# Mutating an antibody against a tRNA deaminase

The target was tRNA(adenine(34)) deaminase from Candidatus Pelagibacterales, an enzyme that converts adenosine to inosine in transfer RNA. The site spanned strands, loops and a helical stretch, with many aromatic side chains and lysines.

Target sequence: MPVSAIIVDPKSKKIIARAHNLSIRNKDPLAHAEILVIRKALKFLNKKRLDGMDIYCSLEPCVMCTSAIAFSQLRNIYFCAEDKASGGLINGPKLGFSKYLKYKFSFYYGFEENKFSKILVDFFKQKRK

Starting antibody variable domains: VH: QVQLVQSGAEVKKPGSSVKVSCKASGYTFLRNEIEWVRQAPGQGLEWMGIIRPRNGNADYNQRFKGRVTITADESTSTAYMELSSLRSEDTAVYYCARPPIRGPPAYDLWGQGTLVTVSS VL: DIVMTQTPLSLSVTPGQPASISCRSSQSFELSPLDGHLHWYLQKPGQSPQLLIYEVSKRASGVPDRFSGSGSGTDFTLKISRVEAEDVGVYYCMQSLLEPRTFGQGTKLEIK

Predicted complex (target, then binder):
């Protein structure tokens, strides 16, 4: 399954934005699902920050994406699978435990991929109208 | 032994402040958040706020309107909750609690509680 | 704030009989992959609360299998298949979806 991400407003329960990895297709090493979904959410909300919003990722964010999440002031990071090879949040440099990255996010992981996929299916059902 | 040990009971006058400590042992202090919950006598549980010891960042329940300050000291593995401008309604048992880092924040570890009595 | 409403607020049970406690939230949890942002605690007399059930239906370590949790959306239930004397105390549900975390009012369980 390709890496995908969504941003959700947990108060209204609305899915604000969705994206999947386009780095190979777009020949753009920055076109990670997390980067794309953050940009989409900021544009949709016409805001500079995503305070109070949550991000859901199918895979552990890398160093670049973890930093982008922090700069965006996202509330919670939820992810399914660890990425021991390329992850940056709890693996690699472990930015989730770093004193140097100023952030307020909390993160939670270890969820089954089918639960994340269900969120995407429900989002598409809402959009069909 | 994995535990959270809190400071002893305190009696305070209205208008003063109290600072309750919560010492963590038996696990890596920086890995987990510490959250604070209070319970007035004969009443339910009320969330006060959270501290992230790894970077010192805290968030608070707006009900306290800036009267609460939650901090962490890495060198002593201790979290602190300070409540200022005390009122008689602040009489309660104050608990610290730890959520896990896997799964949602369900408090799997609680301190023993600290009774703070506010009386004139 | 998400309001959590427990019923009943008090329960008197003959030992060996079942008990059931309901918790209703003011907001649905349906769009969370953590559909288990609902947890249950038991506070025995004179003690700190202790985790009983997390993520709706998962028993905490050391919790007997006579305790079970279920529910979805806004409606959640804690069941005790056979109440024992050691089950006396106050039961609280808690939501962890939003800050502030919020608890139900508590259900006091007593033995007849």
């Amino acid at each position: 399954m390709p890496v995908s991400a969504i941003i959700v407003d947990p108060k209204s329960k609305k899915i604000i934005a969705r994206a999947h990895n386009l780095s190979i297709r777009n020949k753009d090493p920055l076109a990670h699902a997390e980067i794309l979904v953050i940009r989409k959410a900021l544009k949709f909300l016409n805001k500079k920050r995503l305070d109070g919003m949550d991000i859901y990722c199918s895979l552990e964010p890398c160093v670049m994406c973890t930093s982008a999440i922090a700069f965006s002031q996202l509330r919670n990071i939820y992810f399914c699978a660890e990425d021991k090879a390329s992850g940056g949040l709890i693996n690699g440099p472990k930015l989730g435990f770093s004193k140097y990255l100023k952030y307020k996010f909390s993160f939670y992981y270890g969820f089954e991929e089918n639960k994340f996929s269900k969120i995407l299916v429900d989002f598409f059902k809402q959009k069909r109208k | 032994q994995v535990q959270l040990v809190q400071s002893g009971a305190e009696v305070k006058k209205p208008g003063s402040s109290v600072k309750v400590s919560c010492k963590a042992s038996g696990y890596t202090f920086l890995r987990n958040e510490i959250e604070w919950v209070r319970q007035a006598p004969g009443q339910g549980l009320e969330w006060m706020g959270i501290i992230r010891p790894r970077n010192g960042n805290a968030d608070y329940n707006q009900r306290f309107k800036g009267r609460v300050t939650i901090t962490a000291d890495e060198s002593t593995s201790t979290a602190y909750m300070e409540l200022s401008s005390l009122r008689s309604e602040d009489t309660a048992v104050y608990y610290c609690a730890r959520p896990p880092i896997r799964g949602p924040p369900a408090y799997d570890l609680w301190g023993q509680g600290t009774l703070v009595t506010v009386s004139s | 704030d998400i309001v959590m409403t427990q019923t009943p607020l008090s329960l008197s049970v003959t030992p060996g009989q079942p008990a059931s406690i309901s918790c209703r939230s003011s907001q649905s949890f349906e769009l969370s992959p953590l559909d288990g942002h609902l947890h249950w605690y038991l506070q025995k007399p004179g003690q700190s609360p202790q985790l009983l059930i997390y993520e709706v239906s998962k028993r905490a370590s050391g919790v007997p299998d006579r305790f079970s949790g279920s529910g979805s959306g806004t409606d959640f239930t804690l069941k005790i298949s056979r109440v024992e004397a050691e089950d006396v105390g106050v039961y609280y549900c808690m939501q962890s979806l939003l800050e502030p975390r919020t608890f139900g009012q508590g259900t006091k369980l007593e033995i007849k």

All complexes were modeled, and the binding outcomes were computed from them rather than measured. Residues are numbered sequentially along each chain, not by an antibody scheme. Each variant was built on and compared with the running best, initially the starting design.

## Light-chain F29→S and L97→Y

This pair was predicted to be harmless. Light-chain position 29 only grazed target K13 with either side chain. Light-chain L97 had hydrogen-bonded through its backbone to target R75, whereas tyrosine lay against target P10 and bonded to its backbone. Neither mutation was kept.

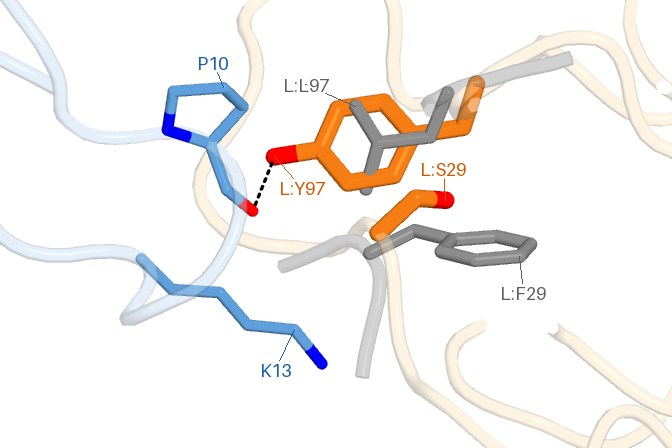
Light-chain L97→Y and F29→S near target P10 and K13, with old side chains gray, new ones orange and target residues blue. Each close-up shows one of several predicted models, with close polar atoms joined by dashes; the discussion ignores those that don't recur across predictions.

## Light-chain S32→Y and R101→N

Predicted binding stayed about the same. The tyrosine reached target K115, F116 and I119 and hydrogen-bonded to the backbone of target E112, while the asparagine removed a positive charge near target R75. These looked like gains, but light-chain L34 lost its contact with target Y78, perhaps offsetting them. The running best was unchanged.

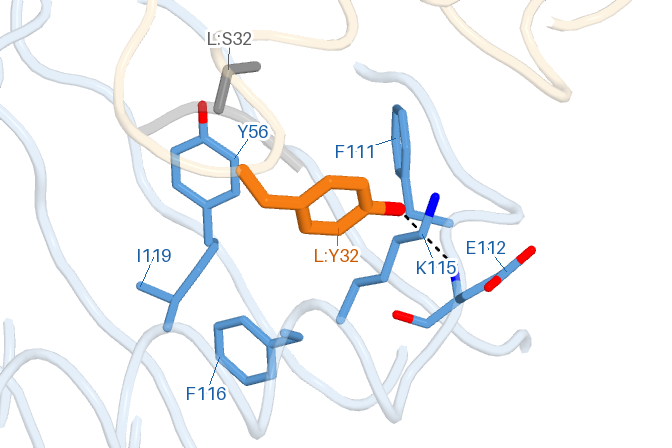
Light-chain S32→Y with target E112, K115, F116 and I119.

## Heavy-chain N55→L and light-chain P33→D

The calculation strongly disfavored this variant, and it was dropped. Heavy-chain N55 had hydrogen-bonded to the backbone of target Y103, and light-chain P33 had rested on target Y56 and I119. The new complex could not be modeled reliably, so any explanation is tentative: leucine's side chain cannot hydrogen-bond, and aspartate is a poor match for a hydrophobic surface.

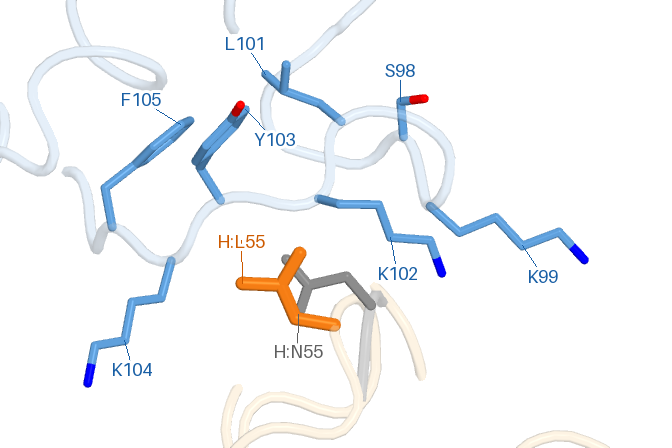
Heavy-chain N55→L with target Y103, K104 and F105.

## Heavy-chain P105→V and light-chain L31→I

These mutations made little difference to predicted binding and were not retained. Valine sat against target Y108 as proline had, and isoleucine leaned on target K13, which leucine had only brushed. Both swaps preserved nonpolar character, which may explain the tolerance.

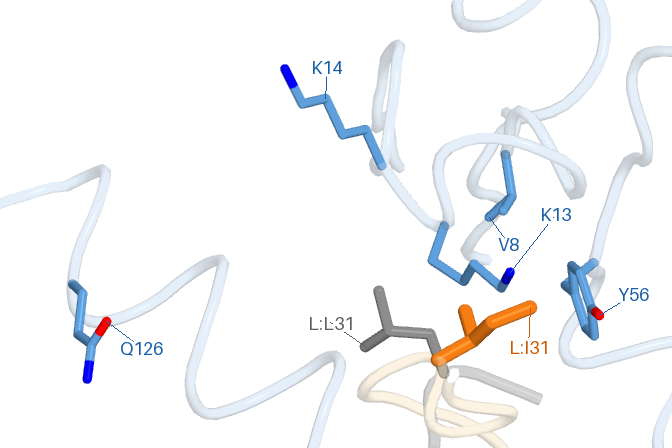
Light-chain L31→I with target V8, K13 and Q126.

## Heavy-chain R54→Y and light-chain P33→I

Together, these were predicted to strengthen binding greatly, and the variant became the running best. In the second heavy-chain binding loop, CDR-H2, tyrosine kept arginine's contacts with target F97 and F107 but gave up a hydrogen bond to the backbone of target G96. In the first light-chain loop, CDR-L1, isoleucine retained target Y56 and I119 and added F111 and F116.

An aromatic ring plausibly suited the two phenylalanines better than a charged group, while isoleucine covered more hydrophobic surface. Their separate contributions were not isolated.

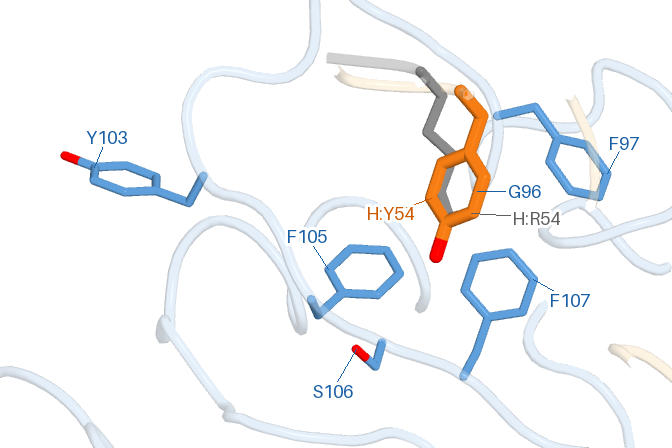
Heavy-chain R54→Y with target G96, F97 and F107.

## Heavy-chain R102→E and light-chain L31→T

This variant was predicted to weaken binding and was set aside. Glutamate preserved arginine's packing against target Y109 and added a hydrogen bond through its own backbone. Threonine touched target I119 in place of V8 and I15, where leucine had rested. Losing that hydrophobic contact may have been the cost.

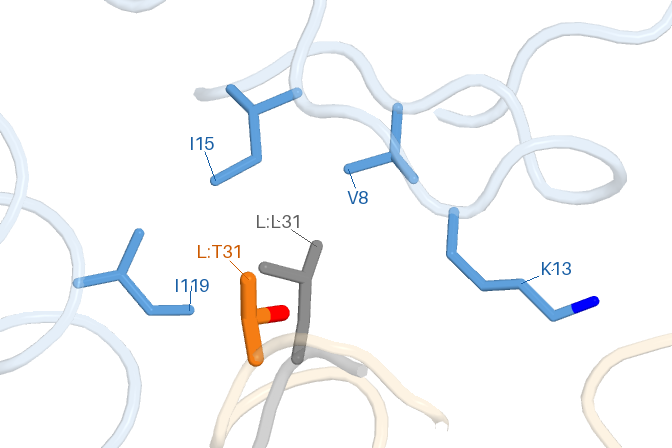
Light-chain L31→T with target V8, I15 and I119.

## Heavy-chain R31→Y and light-chain L98→G

The pair was predicted to be very harmful and was discarded. Tyrosine stayed on target F97, shedding both arginine's contact with target K94 and the like-charge pairing there. Glycine, with no side chain, lost leucine's hold on target P10 and K11, and neighboring light-chain L97 also came away from P10.

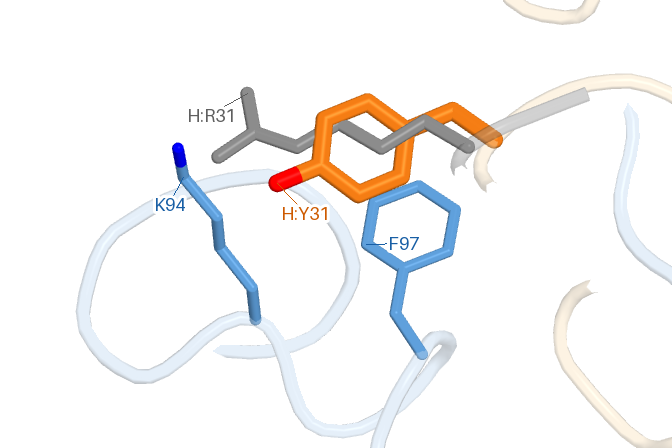
Heavy-chain R31→Y with target K94 and F97.

## Heavy-chain R31→Y and E33→D

The calculation was indifferent to this combination, so the running best stood. Tyrosine again met target F97. The shorter aspartate kept a hydrogen bond to target Y108 but lost the packing there and a bond to target S106. Since heavy-chain R31→Y was tolerated here, light-chain L98→G was the likelier cause of the previous setback.

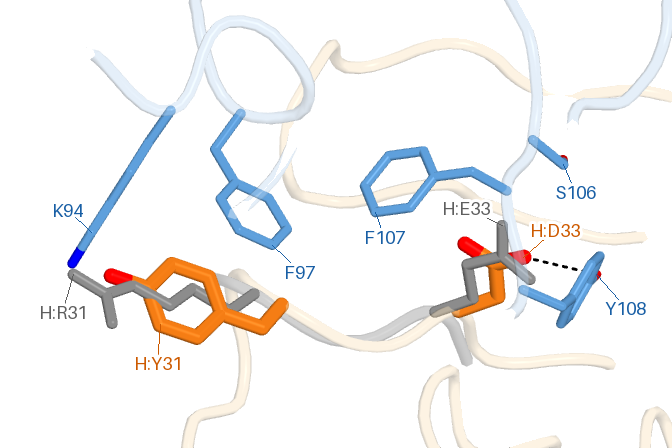
Heavy-chain R31→Y and E33→D with target F97, S106 and Y108.

## Heavy-chain N55→L and light-chain F29→L

Predicted binding weakened sharply, and neither mutation was kept. Heavy-chain position 55 shifted from target K104 to Y103, and light-chain position 29 lost its faint contact with target K13. Nearby, light-chain E30 left target K13, and light-chain I33 left target F111 and F116, suggesting a disturbance beyond the mutated residues.

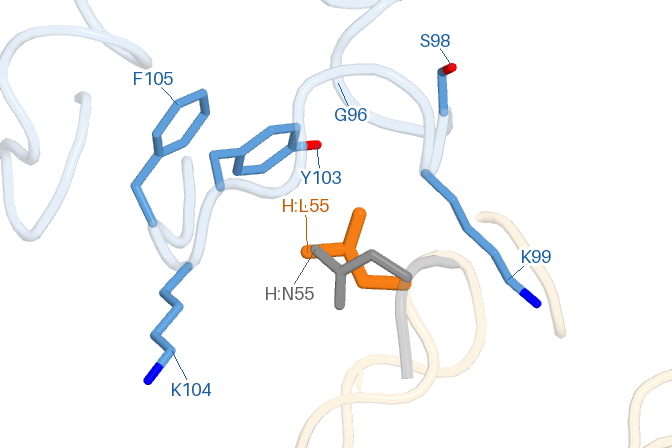
Heavy-chain N55→L with target Y103, K104 and F105.

## Heavy-chain G103→V and light-chain I33→Y

This variant was disfavored by the calculation and dropped. Valine preserved glycine's backbone hydrogen bond with target Y109. Tyrosine still touched target Y56 and I119, but traded F111 and F116 for I6 and V8. The larger ring may have fitted less well, although valine could also have strained the third heavy-chain loop, CDR-H3.

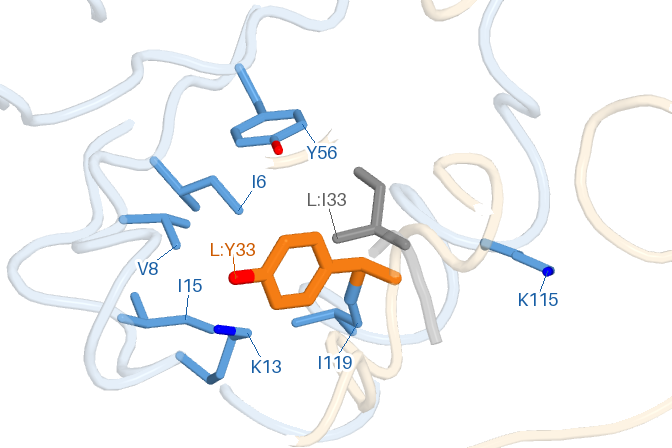
Light-chain I33→Y with target I6, V8, Y56 and I119.

## Heavy-chain P99→R and I101→L

These mutations were predicted to be helpful, giving a new running best. Proline had made no lasting target contact, whereas the long arginine reached target Y108. Leucine kept the backbone hydrogen bond with target Y109 and the packing on F107, exchanging F97 for Y108.

Light-chain L31 and S32 also gained contacts with target D122, while heavy-chain E74 lost a salt bridge to target K99. The benefit may therefore have involved a wider rearrangement.

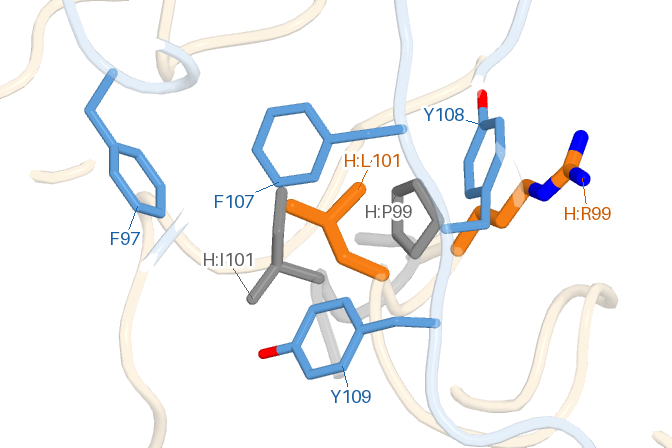
Heavy-chain P99→R and I101→L with target F97, F107, Y108 and Y109.

## Heavy-chain N55→L and light-chain I33→K

A large loss of binding was predicted, and the pair was rejected. Asparagine's hydrogen bond to the backbone of target F105 gave way to leucine contacts with target K104. Lysine kept only target I119, losing Y56 and K115. A positive charge probably suited this hydrophobic, lysine-flanked patch poorly, though heavy-chain N55→L had now appeared in three steep declines.

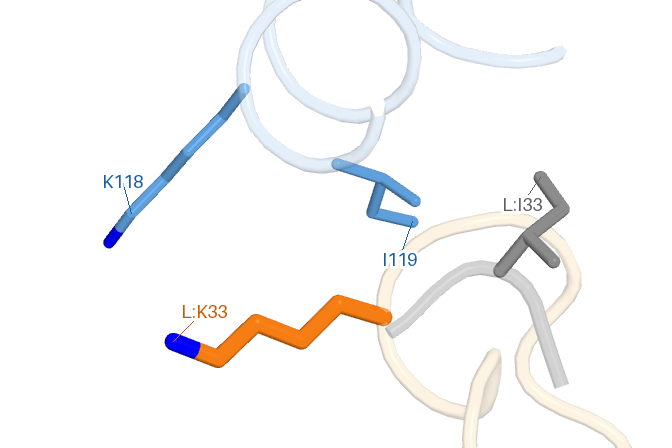
Light-chain I33→K with target K118 and I119, the old binder overlaid on the new pose.

## Heavy-chain R99→K and L101→I

The calculation favored this variant, which became the running best. Lysine lay against target Y108 as arginine had. The restored isoleucine kept leucine's backbone bond and its contacts with target F107 and Y108, and added packing on F97 and Y109. Its branching may have fitted this aromatic cluster better alongside lysine. Heavy-chain Y54 also gained contact with target Y103.

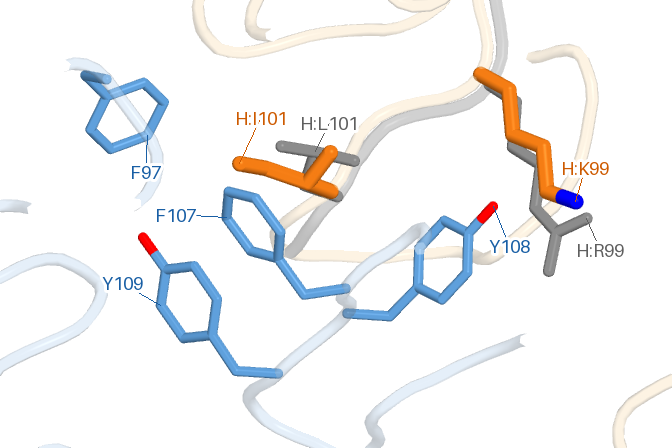
Heavy-chain R99→K and L101→I with target F97, F107, Y108 and Y109.

## Heavy-chain E33→P and R102→K

These changes were predicted to be harmless but were not carried forward. Lysine took over arginine's contact with target Y109. Proline lost glutamate's hydrogen bond to target Y108 and hardly reached the ring, while light-chain H37 gained contact with target Y78. That hydrogen bond seemed replaceable.

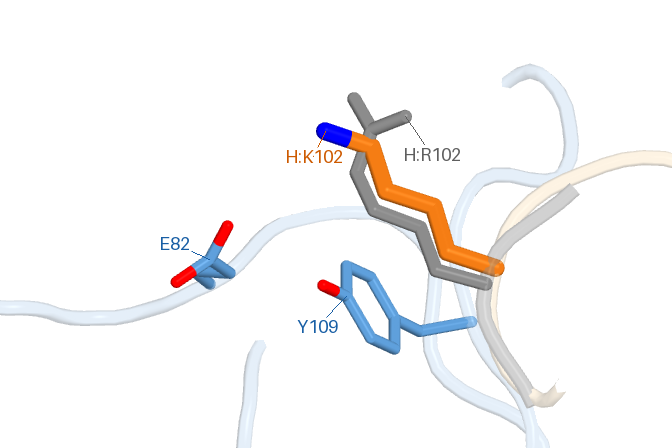
Heavy-chain R102→K with target E82 and Y109.

## Heavy-chain Y54→V and P100→L

This pair was predicted to weaken binding severely and was discarded. Valine held only target F97, where tyrosine had also covered Y103 and F107. Heavy-chain N55 and N57 lost their hydrogen bonds to the target backbone too. Heavy-chain position 100 skimmed target Y108 either way, so the missing ring was the more visible explanation, though replacing proline could have altered the loop.

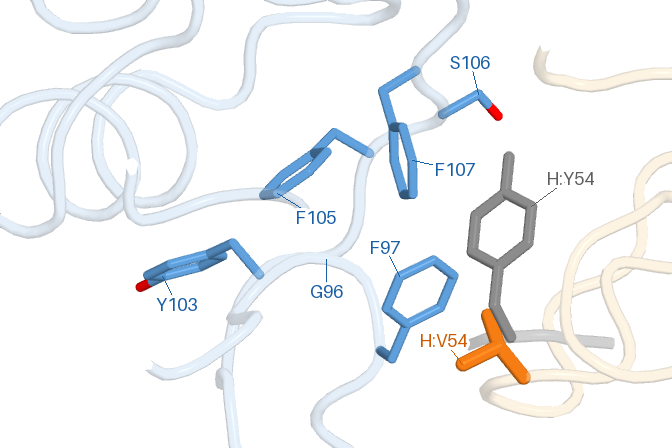
Heavy-chain Y54→V with target F97, Y103 and F107.

## Heavy-chain R54→Y and P99→K with light-chain P33→I

The overall best was the variant produced by heavy-chain R99→K and L101→I. It carried three net mutations and was strongly favored over the start by the calculation, with a confidently modeled interface.

Final sequences: VH: QVQLVQSGAEVKKPGSSVKVSCKASGYTFLRNEIEWVRQAPGQGLEWMGIIRPYNGNADYNQRFKGRVTITADESTSTAYMELSSLRSEDTAVYYCARKPIRGPPAYDLWGQGTLVTVSS VL: DIVMTQTPLSLSVTPGQPASISCRSSQSFELSILDGHLHWYLQKPGQSPQLLIYEVSKRASGVPDRFSGSGSGTDFTLKISRVEAEDVGVYYCMQSLLEPRTFGQGTKLEIK

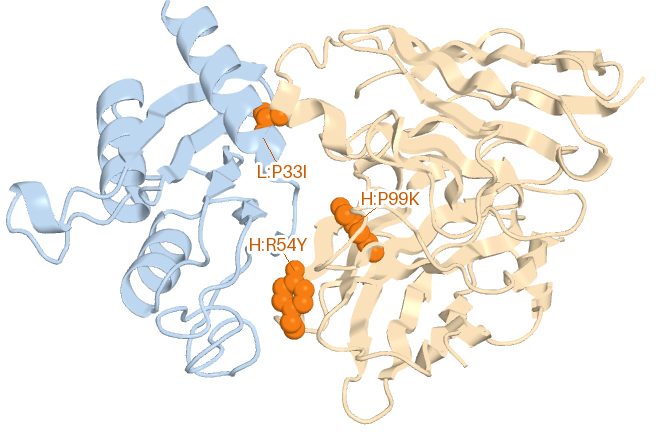
The whole final complex, with the target pale blue, the binder pale orange and side chains that differ from the start as orange spheres.

## What this target wants from a binder

The predictions favored covering target F97, Y103, F107, Y108 and Y109 with an aromatic ring at heavy-chain 54, isoleucine at heavy-chain 101 and a long side chain such as lysine at heavy-chain 99. Hydrogen bonds to the target backbone from heavy-chain N55, N57 and I101 accompanied that packing. On the light chain, they favored branched hydrophobic residues: isoleucine at 33 against target Y56 and I119, and leucine at 98 against target P10 and K11.

Disfavored variants carried leucine at heavy-chain 55, valine at heavy-chain 54, a charge or tyrosine at light-chain 33, threonine at light-chain 31, or glycine at light-chain 98. Because mutations came in pairs, these individual warnings remain inferences. Overall, the predictions favored well-fitted nonpolar side chains on both patches, with the neighboring backbone hydrogen bonds preserved.